# Designing a nanobody against a Paraburkholderia LprI-like protein

The target is the lysozyme inhibitor LprI-like N-terminal domain-containing protein from Paraburkholderia.

Target sequence, possibly a single domain of the protein: MAQELDKKFSEIEREVAIGDKDRRANGEPEATPYLKKAQANWKRYRDNQCYARTYEVGPASLRFVEFWDCMARVTRNRLNELTTANED

Starting nanobody, numbered sequentially rather than by an antibody scheme: QVQLQESGGGSVQAGGSLKLSCAASGRSFKDFPIGWFRQAPGQDREFVATITDMGFAFYADSVKGRFTISRDNAKNTGYLQMNSLKPEDTAVYYCAAIDVTPTVGDGQEFYWGQGTQVTVSS

Predicted complex (target, then binder):
């Protein structure tokens, strides 16, 4: 799942990098650095959101289960988001 | 498939320290969260700590402040630094790589190591 997302992101990154040659030739900023920054920021959002949600469960012994369940849900949504955008 | 091997276990006096390692082979686990769990005889496997691919760490209350999880993705290795060890920390320690959306099914899947014994004497 995290592995699948990283594979999909790498595909998108390669496509954007090809387009960056044209952007450079036209005097436009490259897109790839912003794409990478967005993905890193999304991963930080994921970790923070999922940790915060562990305080919604009762026993402390179950907090890691909620953390991992949240990680799975948020990552699946992101993978779907990247896949749908790529198919357009 | 990722294959995991723990090392660094052993016997230590209460108050002592040990550092466990979890080496991956077969393929990189830089994309996988890592977890440490432990199991004492006659008990269920108990969560100890986890670290995400971004380095976010989360600990069981019983070890918070004493244990530190880390990872070195270039070496394909996870670590658990255990300080201020107590007799109740005695257990077999397992590392795991965690696939939160495996290809088959909707649940998490854990890839477990073989375990390393930690014994803390009074």
């Amino acid at each position: 799942m995290a592995q699948e997302l990283d594979k999909k992101f790498s595909e998108i990154e390669r496509e954007v990098a090809i387009g960056d040659k044209d952007r450079r030739a036209n005097g436009e900023p490259e897109a790839t650095p912003y794409l990478k920054k967005a993905q890193a920021n999304w991963k930080r959002y994921r970790d923070n959101q999922c940790y915060a949600r562990t305080y919604e469960v009762g026993p402390a012994s179950l907090r890691f289960v909620e953390f991992w369940d949240c990680m799975a849900r948020v990552t699946r949504n992101r993978l779907n988001e990247l896949t749908t955008a790529n198919e357009d | 498939q990722v294959q995991l091997q723990e090392s660094g276990g052993g016997s230590v006096q209460a108050g002592g320290s040990l550092k466990l390692s979890c080496a991956a082979s077969g393929r990189s686990f830089k994309d996988f969260p890592i977890g440490w769990f432990r199991q004492a005889p006659g008990q269920d496997r108990e969560f100890v700590a986890t670290i995400t691919d971004m380095g976010f760490a989360f600990y069981a209350d019983s070890v918070k402040g004493r244990f530190t999880i880390s990872r070195d993705n270039a070496k394909n290795t996870g670590y658990l630094q255990m300080n201020s060890l107590k007799p109740e920390d005695t257990a077999v320690y397992y590392c795991a790589a965690i696939d939160v959306t495996p290809t088959v099914g909707d649940g998490q899947e854990f890839y477990w190591g073989q375990g390393t014994q930690v014994t803390v004497s009074s």

All structures and outcomes described here come from computation, not from experiment.

## CDR1 and CDR3

The first design combines the binder edits Asp31Thr, Pro102Leu and Gln108Val, and it outperforms the starting nanobody in silico. In CDR1, Thr31 removes a negative charge beside target Asp6, probably easing repulsion. In CDR3, Pro102 has no stable contact, whereas Leu102 lies against target Arg76 and Leu79. Val108 keeps glutamine's contact with target Trp68 using a nonpolar side chain. Any of these could contribute, and all three carry forward as the working design.

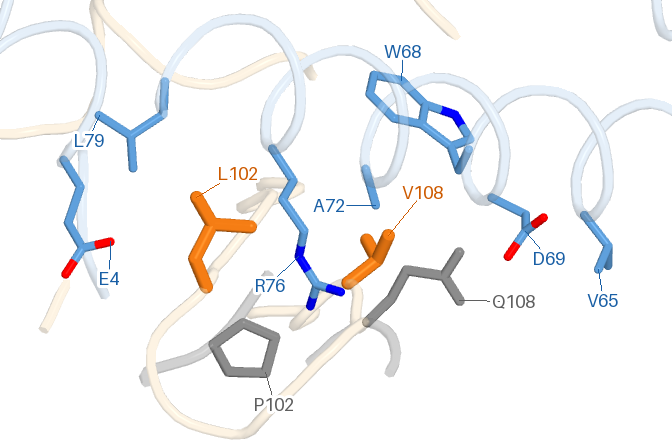
Pro102Leu and Gln108Val near target Trp68, Arg76 and Leu79, with old side chains gray, new ones orange and target residues blue. These views use one predicted model apiece and draw its polar contacts as dashes; the text counts only contacts that most of the models share.

## The target helix around Phe64 and Trp68

Thr50Met, Phe58Met and Leu102Lys together are expected to hurt. In CDR2, residue 50 moves from target Phe64 to Phe67 and Trp68, while residue 58 trades target Tyr51 and Phe64 for Thr54 and Arg63. Lys102 loses leucine's contacts and only grazes target Glu4. Lost hydrophobic packing is a plausible cause, but the whole binder also shifts, so no single edit can be blamed.

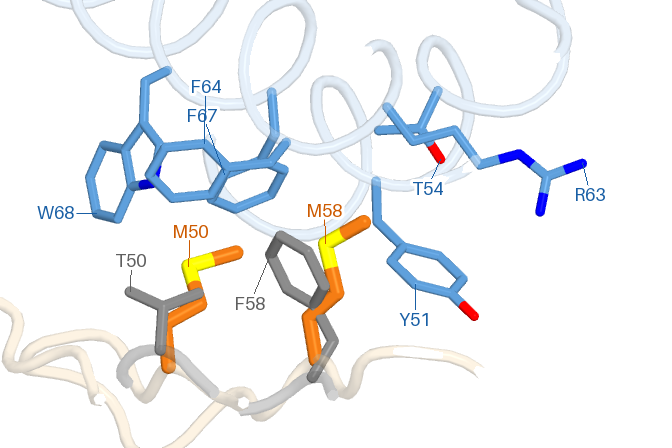
Phe58Met and Thr50Met among target Tyr51, Arg63, Phe64, Phe67 and Trp68.

With Thr31Ser and Val100Met, the design performs about as well as the working design. Ser31 stays at the fringe of the interface. In CDR3, Val100 rests on target Trp68, Ala72 and Thr75; Met100 exchanges the Thr75 contact for Met71 and adds a backbone hydrogen bond to target Met1. The site seems to tolerate a longer nonpolar side chain, but neither edit is kept.

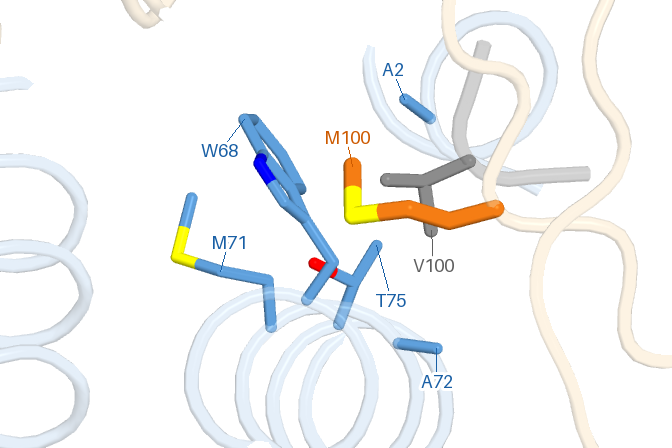
Val100Met beside target Trp68, Met71, Ala72 and Thr75.

A design carrying Thr31Ile, Ile98Tyr, Thr103Tyr and Glu109Ile underperforms in silico. Ile98 in CDR3 spans target Phe64 and Trp68, but Tyr98 retains only Trp68. The other edited residues make little or no contact. Although binder Phe110 gains target Trp68, binder Val100 loses it, and Leu102 leaves target Leu79. The bulkier Tyr98 may disturb how the loop sits.

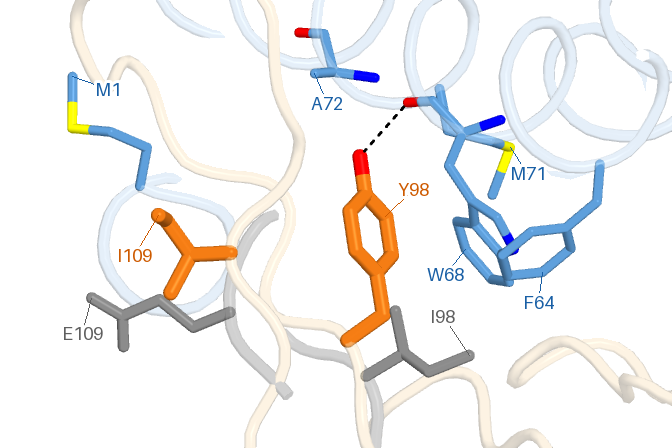
Ile98Tyr and Glu109Ile, shown with target Phe64, Trp68 and Met71.

Pairing Phe58Leu with Ile98Thr is expected to hurt greatly. In the working design, Phe58 meets target Tyr51, Phe64 and Phe67, and Ile98 meets target Phe64 and Trp68. The variant cannot be placed reliably, so its contacts are unknown. Shrinking both side chains plausibly leaves too much of this aromatic surface uncovered.

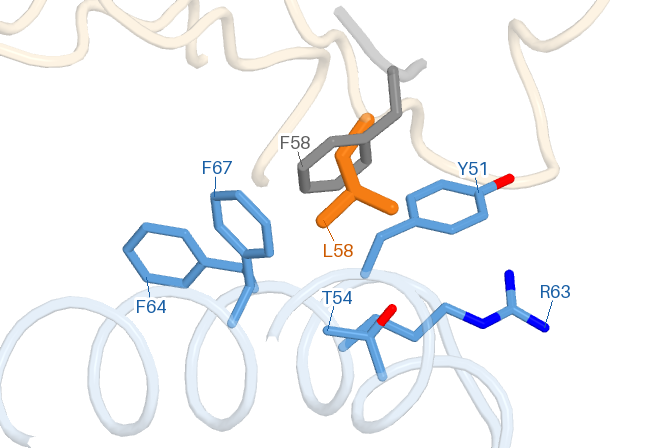
Phe58Leu, shown with target Tyr51, Phe64 and Phe67.

Phe58Asp with Val100Trp underperforms the working design in silico. Asp58 gives up the aromatic cluster for a salt bridge to target Arg63. Trp100 spreads over target Ala2, Trp68, Met71 and Thr75 and forms a backbone hydrogen bond with Met1, while binder Leu102 loses target Leu79. The new interactions apparently fail to repay the lost packing.

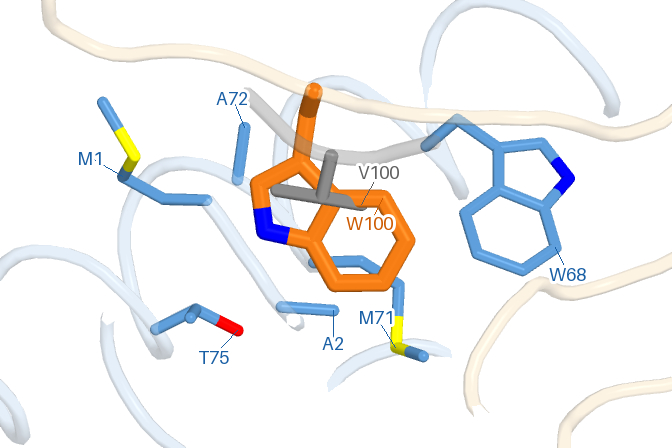
Val100Trp among target Met1, Ala2, Trp68, Met71 and Thr75.

## The flanks near target Lys43 and Arg76

On its own, Met54Ile is expected to make little difference. Methionine at this CDR2 position lies along target Lys43 and Arg44, whose long side chains offer some nonpolar surface. Isoleucine does the same and also reaches target Asp47. Either seems adequate, and the working design keeps Met54.

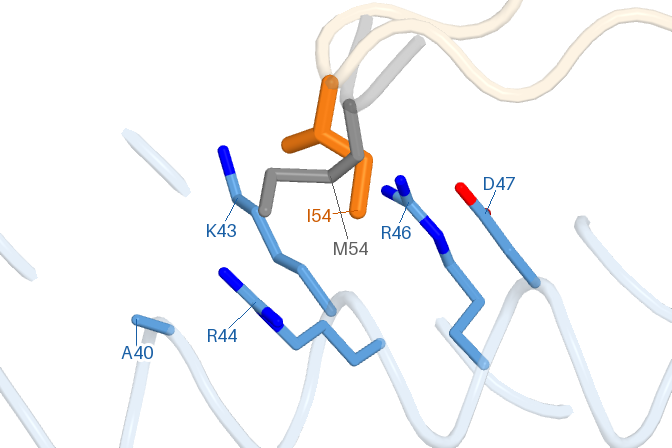
Met54Ile beside target Lys43, Arg44 and Asp47.

The CDR3 edits Leu102Asn, Gly105Asp and Gly107Asp are together expected to hurt. Asn102 leaves target Arg76 and Leu79 and only brushes Met1. Neither aspartate finds a lasting partner, and binder Ile98 loses target Phe64. As with lysine earlier, a polar residue at 102 seems a poor substitute for leucine, though replacing flexible glycines could also strain the loop.

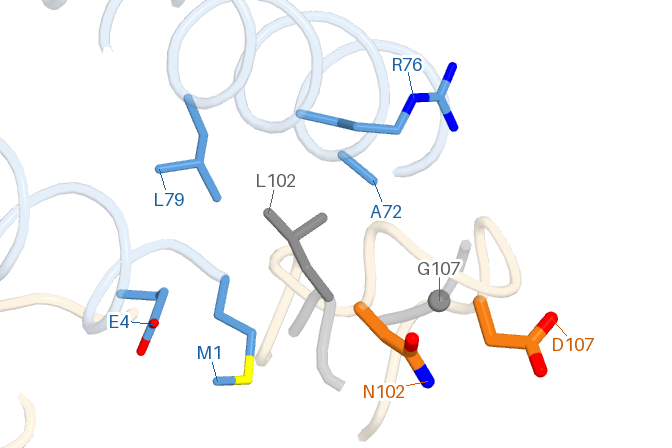
Leu102Asn and Gly107Asp, shown with target Met1, Ala72, Arg76 and Leu79.

Met54Ile returns alongside Asp99Glu, and the pair outperforms the working design in silico. Ile54 again adds target Asp47 to its contacts with Lys43 and Arg44. Since that edit alone is neutral, the gain points to Glu99 in CDR3, at least when Ile54 is present. The contacts do not explain why: aspartate and glutamate both merely skim the target's N-terminus. Both edits are kept.

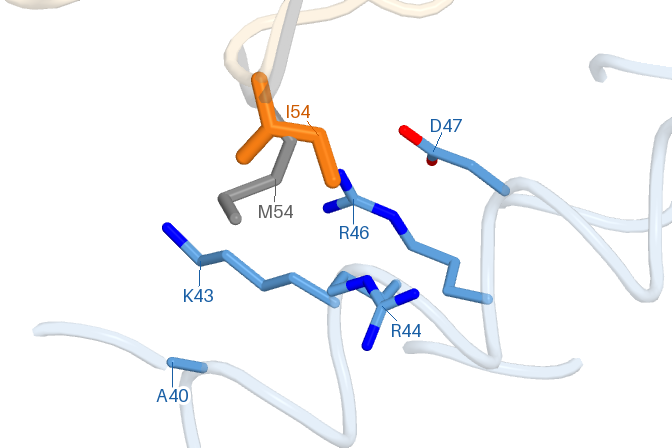
Met54Ile with target Lys43, Arg44, Arg46 and Asp47.

## The centre of the interface and its rim

The single edit Val100Ile is expected to help. In the current working design, valine touches target Met1, Trp68 and Ala72. Isoleucine keeps these and extends to target Ala2, Met71 and Thr75, while binder Leu102 gains a backbone hydrogen bond with target Glu4. The extra carbon probably fills this largely nonpolar site more snugly. Methionine and tryptophan bring no gain in their mixed designs, so shape may matter more than size. Ile100 carries forward.

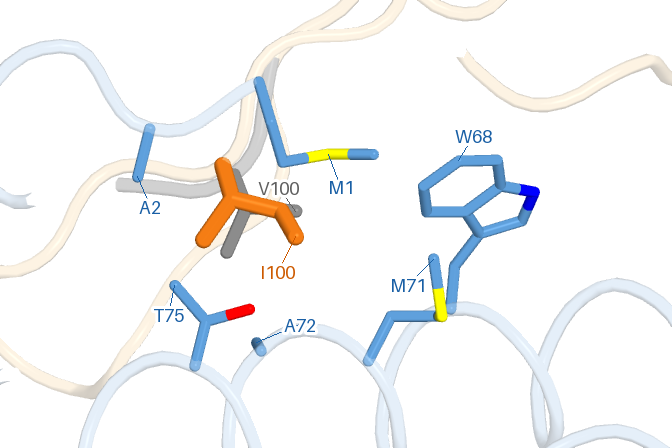
Val100Ile among target Met1, Ala2, Trp68, Met71, Ala72 and Thr75.

With Thr52Asn, Phe56Ile and Thr101Asp, the design underperforms by a wide margin in silico. In the working design's CDR2, Thr52 hydrogen-bonds to target Asp47 and nestles against Phe67 and Trp68, and Phe56 covers target Asp47, Tyr51 and Phe67. Thr101 in CDR3 only just reaches target Glu4. No trustworthy model of the new complex emerges. Disrupted CDR2 packing and repulsion between Asp101 and target Glu4 are both possible causes.

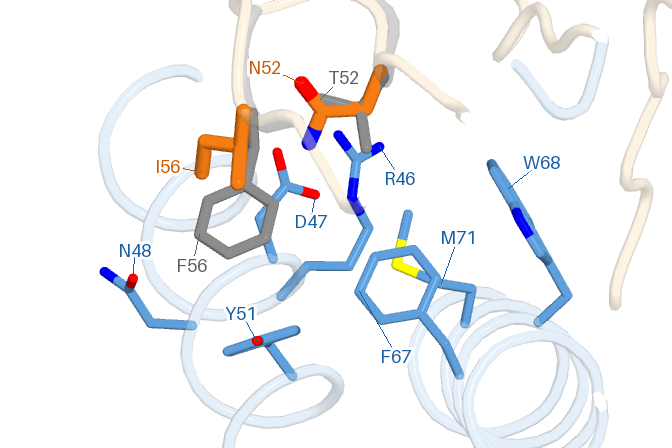
Thr52Asn and Phe56Ile, laid onto the working design's pose, near target Asp47, Tyr51, Phe67 and Trp68.

Together, Phe32Tyr and Phe110Leu are expected to help. Residue 32 in CDR1 lightly touches target Gln3 before and after, and residue 110 in CDR3 stays against target Phe64. Elsewhere, binder Phe58 gains contact with target Arg63. A subtle change in fit is possible, but these contacts offer no clear explanation. Both edits join the working design.

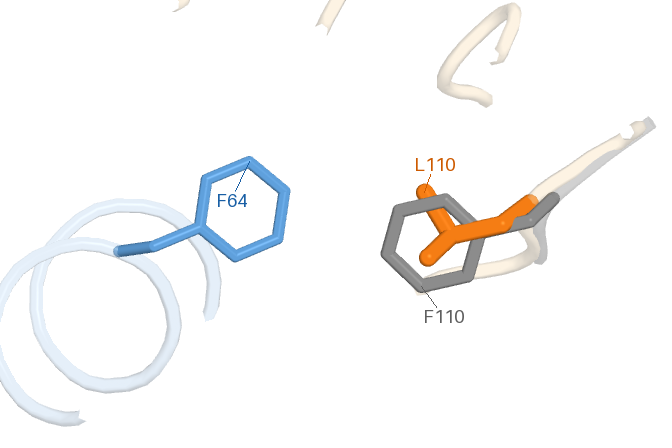
Phe110Leu beside target Phe64.

The combination of Pro33Ala, Thr50Val, Thr101Ile and Val104Gly outperforms the working design in silico. Val50 replaces threonine's hydroxyl with a methyl and touches target Trp68 as well as Phe64, which should suit these aromatic neighbours. Ala33 in CDR1 keeps proline's contacts with target Met1 and Trp68. Residue 101 still has no steady partner, and residue 104 now grazes target Arg76.

Elsewhere, binder Ile100 gains a backbone hydrogen bond to target Met1, while binder Thr52, Phe56 and Leu102 lose contact with target Trp68, Phe67 and Ala2, respectively. The gain cannot be assigned to one edit, and all four carry forward.

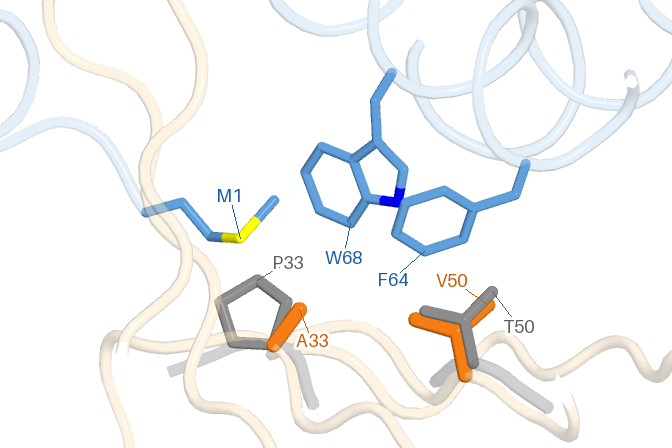
Pro33Ala and Thr50Val near target Met1, Phe64 and Trp68.

## CDR2 and CDR3 along the target helices

Ile100Asn with Val108Tyr is expected to hurt severely. Asn100 keeps the backbone bond to target Met1 and the contact with Ala72, and it hydrogen-bonds to Thr75, but the rest of isoleucine's packing disappears. Tyr108 touches target Phe64 in addition to Trp68, and binder Leu102 loses target Leu79. A hydrogen bond probably cannot replace so much nonpolar contact, although the tyrosine's bulk may share the blame.

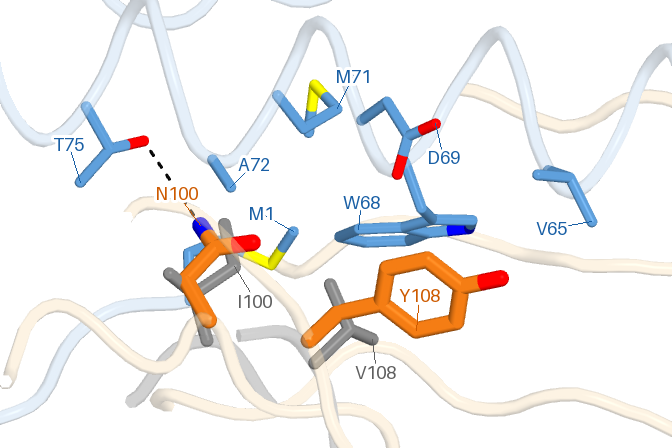
Ile100Asn and Val108Tyr near target Met1, Trp68, Met71, Ala72 and Thr75.

In CDR2, the combination of Ile54Ala, Phe56Leu and Phe58Leu underperforms in silico. Ala54 scarcely reaches the helix that isoleucine rests on. Leu56 trades target Tyr51 for Phe67, Leu58 loses target Phe64, and binder Leu102 loses a backbone hydrogen bond with target Arg76. All three edits shrink a side chain, which suggests that this loop needs its bulk to cover the target.

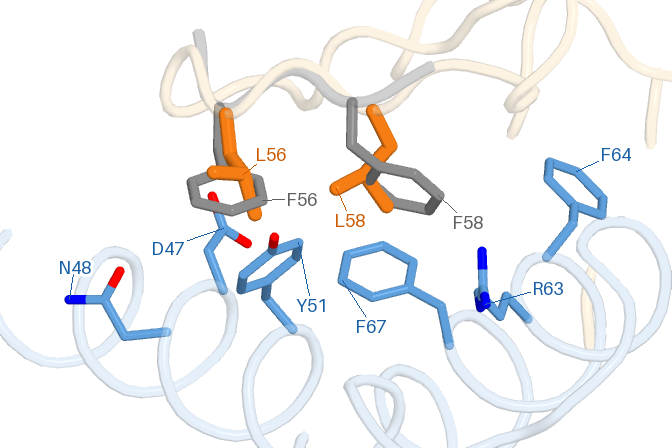
Phe58Leu and Phe56Leu among target Asp47, Tyr51, Phe64 and Phe67.

A design with Arg27Lys, Asp53Asn, Ile100Arg and Leu102Lys underperforms heavily in silico. Its placement is too uncertain to read, so only the old contacts offer clues. Arg27 in CDR1 is peripheral, but Asp53 in CDR2 forms salt bridges with target Lys43 and Arg46, which neutral asparagine cannot make. The edits at 100 and 102 put positive charges where nonpolar side chains fit, with 102 next to target Arg76. Any of these changes could be costly.

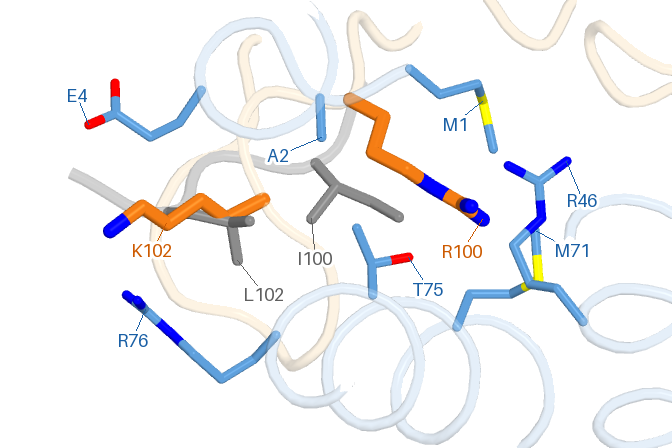
Ile100Arg and Leu102Lys, laid onto the working design's pose, near target Met1, Glu4, Met71, Thr75 and Arg76.

## The whole interface

The best design overall is the working design completed by Pro33Ala, Thr50Val, Thr101Ile and Val104Gly. It also carries Asp31Thr, Phe32Tyr, Met54Ile, Asp99Glu, Val100Ile, Pro102Leu, Gln108Val and Phe110Leu. It far outperforms the starting nanobody in silico, and its interface is predicted with confidence.

Its sequence: QVQLQESGGGSVQAGGSLKLSCAASGRSFKTYAIGWFRQAPGQDREFVAVITDIGFAFYADSVKGRFTISRDNAKNTGYLQMNSLKPEDTAVYYCAAIEIILTGGDGVELYWGQGTQVTVSS

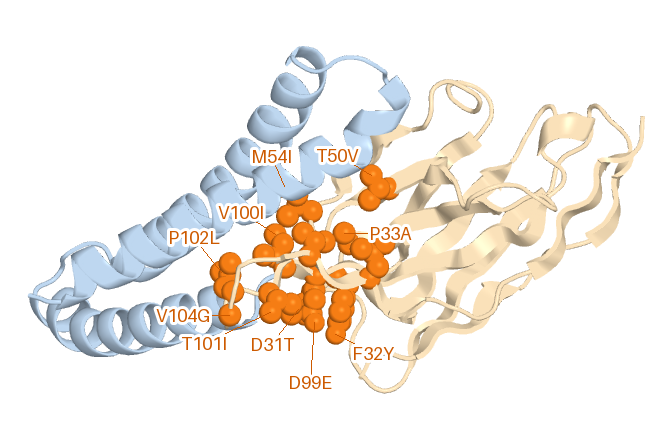
The final complex, with the target pale blue, the binder pale orange and side chains that differ from the start as orange spheres.

The predictions favor a binder that covers target Tyr51, Phe64, Phe67 and Trp68 with nonpolar side chains. Binder Phe56 and Phe58 supply aromatic rings, supported by framework Phe37 and Phe47 and by the aliphatic Ala33, Val50, Ile98 and Val108. Further along, they favor isoleucine at 100, between the target's N-terminus and its Trp68 helix, and leucine at 102, against target Arg76 and Leu79. Only Ile100 shows its benefit as a lone edit; the other preferences are inferred from combined edits and modelled contacts.

Around this core, the models favor matched polar partners. Binder Thr52 hydrogen-bonds to target Asp47, and salt bridges join binder Asp53 to target Lys43 and Arg46, binder Asp61 to target Arg63, and binder Asp106 to target Arg76. A neutral residue at 31 and glutamate at 99 also appear favorable.

The predictions argue against polar or charged residues at binder positions 100 and 102, against giving up the rings at 56 and 58, and against tyrosine or threonine at 98. In these designs, a new hydrogen bond or salt bridge does not appear to make up for losing a well-fitted hydrophobic side chain.